User: The target is a plasmid stabilization system protein from Methanomicrobiaceae.
Target sequence: MAFRLSYSSSARHALKKIPREISLRLVSELKSLAEEKDPAFFLKNLHGFDNPPLYSLRIGRYRAVMSVLDDVMIIHVIEIGHRSSVYRRF
Starting nanobody, numbered sequentially: QVQLVESGGGLVQAEGSLRLSCLVSGDFSLIISMGWYRQAPGKQREFVARIIRGEGIEYADSVRGRFTISKDNSKKTLYLQMGSLQPEDTAVYYCRLESDGDYWGQGTQVTVSS

Computed backbone of the complex, before any changes:
Amino acid sequence: MAFRLSYSSSARHALKKIPREISLRLVSELKSLAEEKDPAFFLKNLHGFDNPPLYSLRIGRYRAVMSVLDDVMIIHVIEIGHRSSVYRRF
Amino acid sequence: QVQLVESGGGLVQAEGSLRLSCLVSGDFSLIISMGWYRQAPGKQREFVARIIRGEGIEYADSVRGRFTISKDNSKKTLYLQMGSLQPEDTAVYYCRLESDGDYWGQGTQVTVSS
């Protein structure tokens, strides 16, 4: 029922480096989303990615980029919310 | 800038069906809720249906059992499937997104003839 929340090594590193207030809010929001039946409903689709779709959550100037699969939310990148390394990775 | 564009309205006979669509575009942080409201001439805008983070789906009593709200995440589209339509359902229907702001579409007209 609930989604399993998984962080990439890149995302884990970013959580340690960004301001503590932001990292705590991101983790709290992501945990709350993982309890939803359909977390992707509440997230913004990241433009240019549709096979598979990628989603984003923005808090302040930072964003978490993720995929939402059957039972797993995978947090791929956490970064300042510009056009970014996401497009180079995917 | 967030934009909501409704479509799917029109003229339908009583007991008929329509499906409304709301295309969401632009930059928002996170959906708190998203739903449909309607306004008949001379009346206040009223709640129809919404999806609320953490609470699920709510319907107004007047539409419960007849209308179904849903979303296609890949198409960034919210739907309202309206069945067993009656003349009292005649109104302009508005899509609403609550996020880091409160956003409304321009509306789509639904007219149900007897």

Model: Every structure and outcome here is a computational prediction, with no lab measurement behind it.

User: What does G26A/I31L do to the starting design?

Model: Computed binding goes down. CDR1 position 26 only grazes target Lys44 either way. Leu31 still rests on the target's Phe41 and Phe42, but lacks Ile31's backbone hydrogen bond to Phe42. The binder's Asn73 also leaves Phe41, while its Arg53 reaches Leu33. The lost bond may matter, though the edits' effects can't be separated.

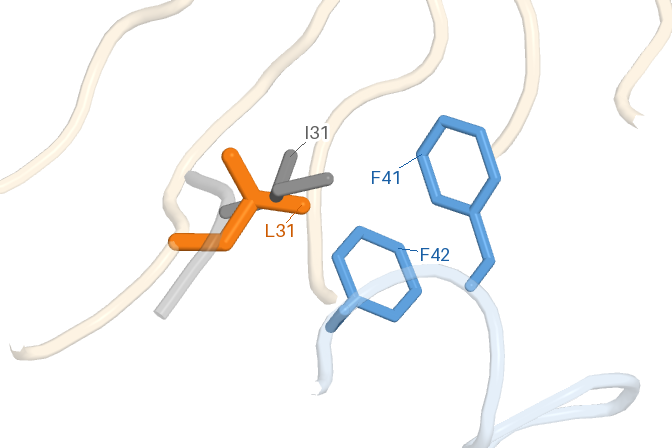
I31L beside target Phe41 and Phe42, with the old side chain gray, the new one orange and target residues blue. In every panel, a dashed line is a polar contact in that particular model; the description keeps to bonds found in a majority of the models.

User: What about I52V, in CDR2?

Model: Computed binding holds about level. Isoleucine and valine both just brush target Phe42, so the missing methyl group probably contributes little. The starting design remains the baseline.

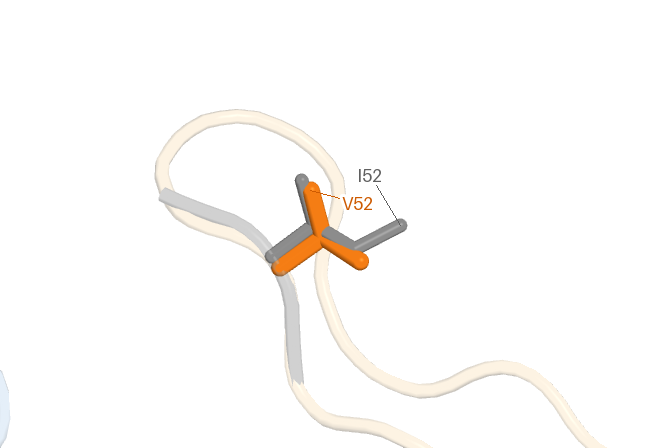
I52V, with no target residue near enough to draw.

User: And I31W?

Model: Computed binding drops sharply, and no reliable pose emerges. The binder's Ile31 lies against target Phe41 and Phe42 while bonding to Phe42's backbone. Tryptophan may be too bulky for such a close approach.

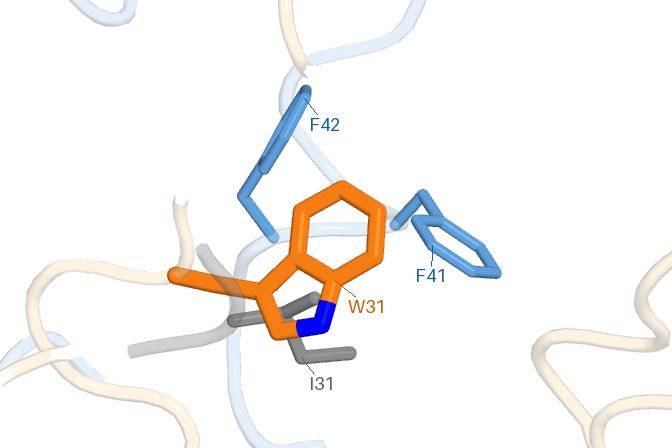
I31W with target Phe41 and Phe42.

User: How does M34Y fare?

Model: It sends computed binding far down, leaving the complex uncertain. Met34 in CDR1 leans on target Phe41, and a rigid ring with a polar tip probably can't fit where the flexible methionine does.

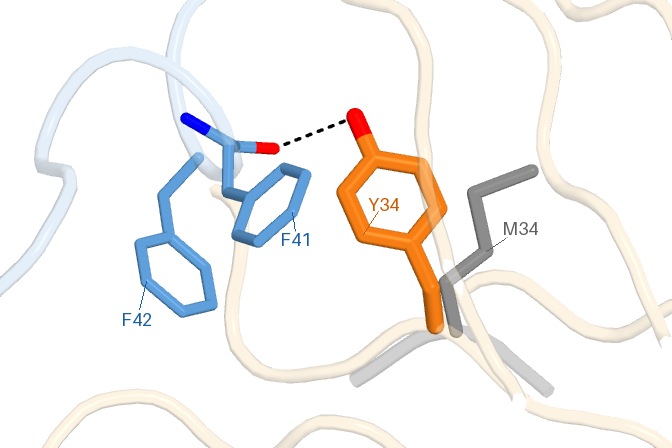
M34Y with target Phe41 and Phe42.

User: What happens with G26S/S29L?

Model: There is a large fall in computed binding, with no dependable placement of the nanobody. In the baseline, Gly26 skims target Lys44 and Ser29 sits against target Arg58. Losing glycine's flexibility could distort CDR1, or leucine could suit that charged neighbor poorly.

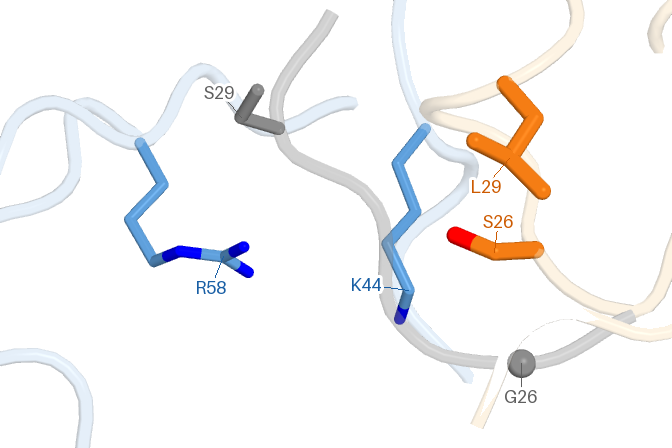
G26S/S29L laid onto the earlier design's pose, with target Lys44 and Arg58.

User: What about F28V/D100M?

Model: Computed binding goes down steeply, and the pose is too uncertain to read. The edits remove both the CDR1 ring lying on target Lys44 and the CDR3 carboxylate that forms a salt bridge with target Arg58. Either loss could be responsible.

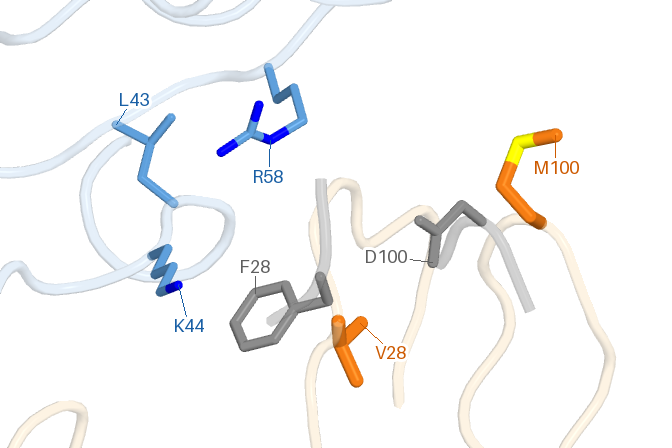
F28V/D100M with target Leu43, Lys44 and Arg58.

User: And M34L?

Model: Computed binding goes up a lot, making this the baseline. Leucine keeps methionine's contact with target Phe41. The binder's Arg53 picks up Leu33 and its Ser74 gains a backbone hydrogen bond to Asn45, although its Leu30 leaves Leu33 and Phe42. Leucine's compact, less flexible shape may fit Phe41 more snugly, but the contacts don't fully explain so large a gain.

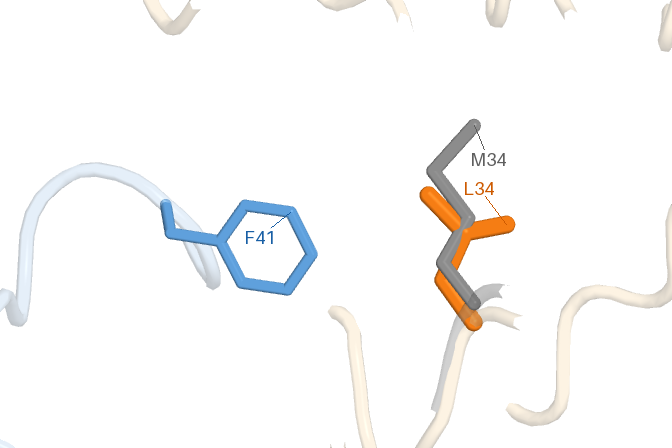
M34L beside target Phe41.

User: What does L30I/I32N do?

Model: It raises computed binding, and both edits join the baseline. In CDR1, Leu30 touches only target Leu57, whereas Ile30 reaches Leu33 and Phe42 as well. Ile32 grazes Phe42, and Asn32 makes no lasting contact. The binder's Phe28 gains Leu43, while its Arg53 loses Leu33. Fuller hydrophobic packing is a plausible cause, though neither edit appears alone.

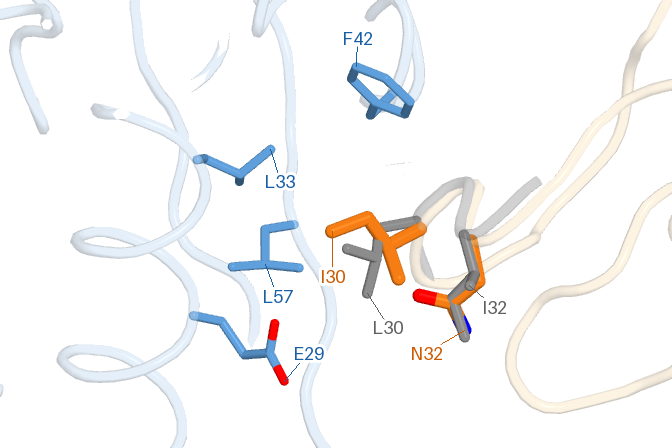
L30I/I32N with target Glu29, Leu33, Phe42 and Leu57.

User: How about F28R/I51Y?

Model: Computed binding plunges, and no trustworthy pose remains. In the baseline, Phe28 covers target Leu43 and Lys44, and CDR2's Ile51 meets Phe41 and Phe42. Arginine might be repelled by Lys44, and tyrosine might crowd the target's rings.

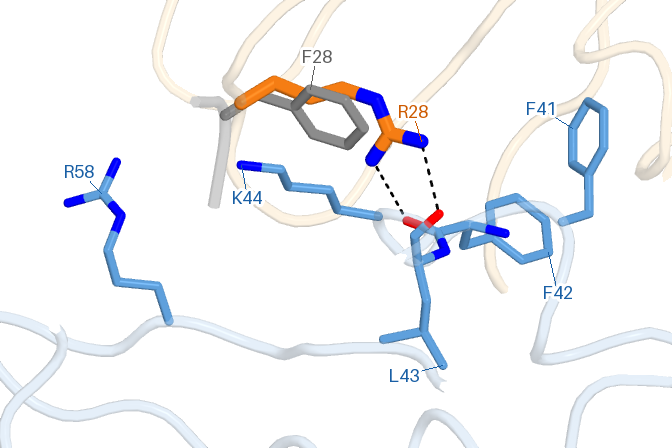
F28R with target Phe41, Phe42, Leu43, Lys44 and Arg58.

User: What about F28I?

Model: Computed binding is much lower. Ile28 only brushes target Lys44 and Arg58, giving up phenylalanine's packing on Leu43 and Lys44. Hydrogen bonds also vanish in the framework, from Ser74 to target Asn45 and from Lys76 to the backbone of Ala40 and Phe41. Being hydrophobic is apparently not enough here, and the broad ring may help seat the whole nanobody.

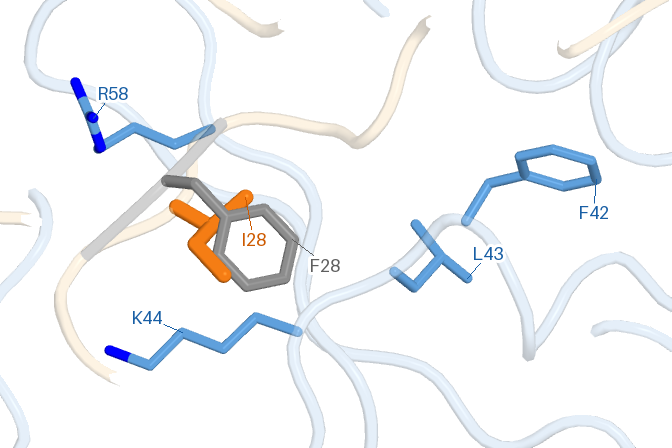
F28I with target Phe42, Leu43, Lys44 and Arg58.

User: And S29D/L34V?

Model: Down goes computed binding. Asp29 keeps serine's packing and backbone hydrogen bond with target Arg58 and adds a salt bridge, while Val34 still touches Phe41. However, the binder's Asn73 leaves Ala40, and both it and Ser74 lose backbone hydrogen bonds to Asn45. The shorter valine may shift the framework, or aspartate may be unwelcome near target Glu29.

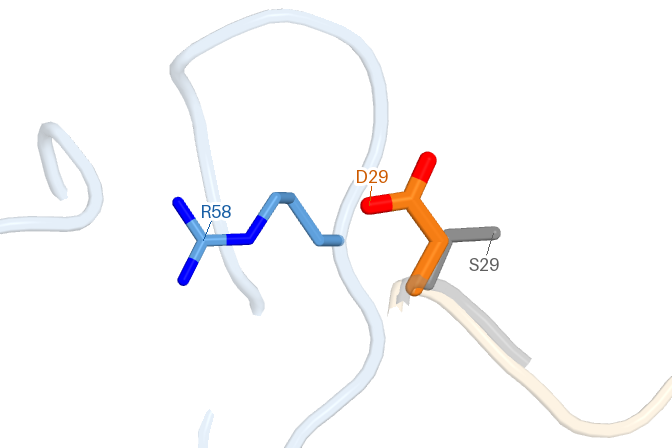
S29D beside target Arg58.

User: What comes of S29R/G54R?

Model: Computed binding rises, so this design becomes the baseline. Like serine, the binder's Arg29 lies against target Arg58 and bonds to its backbone. It also forms a salt bridge with target Glu29, despite the like charge of nearby Arg25. In CDR2, Arg54 keeps glycine's backbone hydrogen bond to target Glu36 and adds a bond to Ser32. Either arginine could be helping.

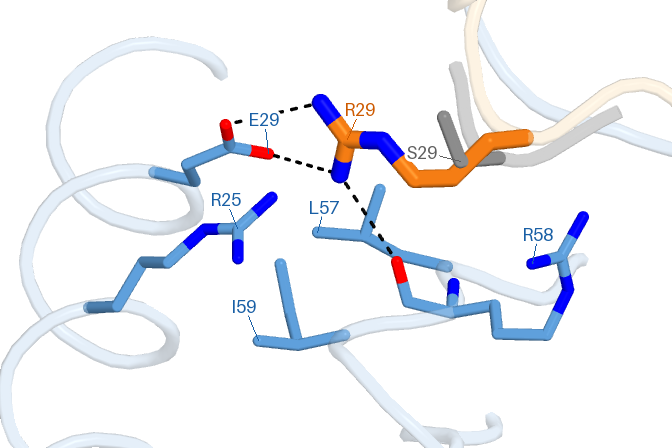
S29R with target Arg25, Glu29, Leu57, Arg58 and Ile59.

User: What about R54K?

Model: Computed binding is essentially unchanged, and the baseline keeps Arg54. Lysine retains the backbone hydrogen bond to target Glu36 but drops the bond to Ser32, which therefore seems dispensable. Both side chains are positive, so this doesn't reveal whether charge helps.

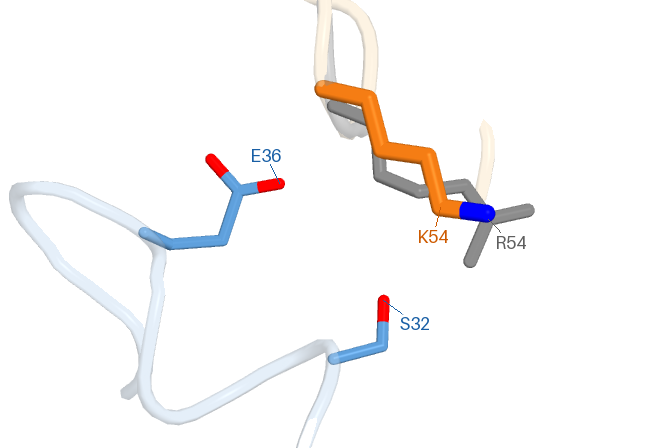
R54K with target Ser32 and Glu36.

User: How does I30Y/R53Y do?

Model: It lowers computed binding greatly. Tyr30 merely skims target Phe42, abandoning isoleucine's hold on Leu33, Phe42 and Leu57. Tyr53 keeps arginine's Phe42 contact, adds Leu33 and Glu36, and bonds to Leu33's backbone. Yet the binder's Phe28 loses Leu43, and its Arg29 loses the salt bridge. The CDR2 gains apparently can't offset a disturbed CDR1, perhaps because Tyr30 is too large.

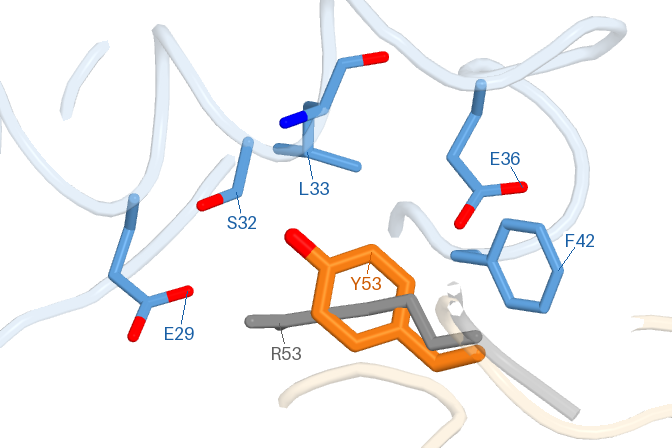
R53Y with target Glu29, Ser32, Leu33, Glu36 and Phe42.

User: And F28Q/I51V?

Model: Computed binding falls a long way. Gln28 keeps target Lys44 but not Leu43, while Val51 still meets Phe41 and Phe42. The binder's Arg29 loses both Glu29 and Arg58, although its Lys71 gains a bond to Phe41's backbone. Since F28I is so costly alone, the missing ring is the likelier cause, but Val51 may contribute.

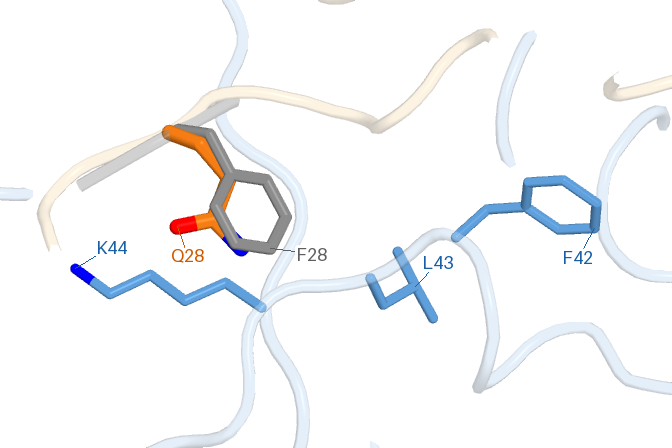
F28Q with target Phe42, Leu43 and Lys44.

User: What does R29E/I31K do?

Model: A steep drop in computed binding follows. The binder's Glu29 loses arginine's salt bridge to target Glu29 and lies against Lys44, Leu57 and Arg58, still bonding to Arg58's backbone. Lys31 abandons Phe41 and Phe42 for that same backbone. The binder's Ile30 takes over the Phe42 backbone bond and gains Phe41 but loses Leu33, and its Phe28 leaves Leu43 and Lys44. CDR1 seems to slip out of register, possibly to keep lysine's charge off the aromatic patch.

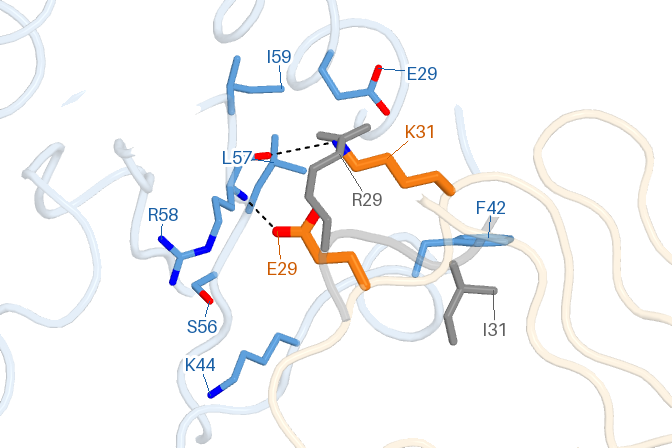
R29E/I31K with target Glu29, Phe42, Lys44, Ser56, Leu57, Arg58 and Ile59.

User: Which design is best overall?

Model: The one carrying S29R/L30I/I32N/M34L/G54R, whose computed binding is far above the start and whose interface is confidently predicted.
Final sequence: QVQLVESGGGLVQAEGSLRLSCLVSGDFRIINSLGWYRQAPGKQREFVARIIRREGIEYADSVRGRFTISKDNSKKTLYLQMGSLQPEDTAVYYCRLESDGDYWGQGTQVTVSS

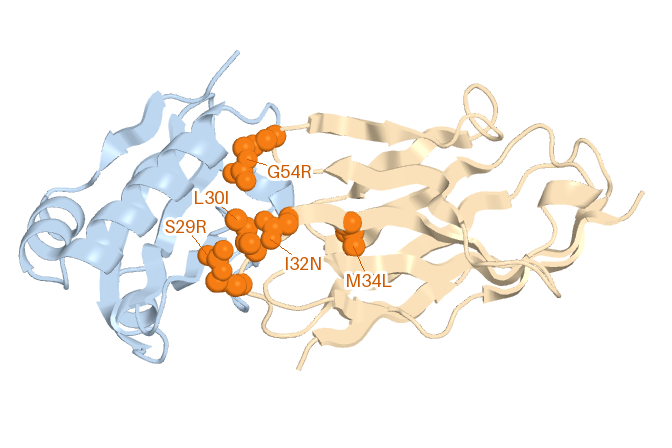
The final complex, with the target pale blue, the binder pale orange and side chains that differ from the start as orange spheres.

User: What does this target want from a binder?

Model: The predictions favor medium-sized aliphatic side chains around target Phe41 and Phe42. The binder's Leu34 meets Phe41, Ile31 and Ile51 meet both rings, and Ile30 spans Leu33, Phe42 and Leu57. Ile31 also supplies a backbone hydrogen bond. The framework completes the site, with Lys71, Asn73 and Leu78 on Phe41, and Lys71, Asn73 and Lys76 making polar contacts along the stretch from Asp38 to Asn45.

At the edges, they favor Phe28's ring over target Leu43 and Lys44, and a design whose Arg29 reaches target Glu29. Binder position 54 accepts arginine or lysine, and position 52 isoleucine or valine.

They argue against replacing Phe28 and against bulky aromatics at binder positions 31 and 34. With less certainty, because the edits come in pairs, they also disfavor tyrosine at 30 or 51, lysine at 31 and acidic residues at 29.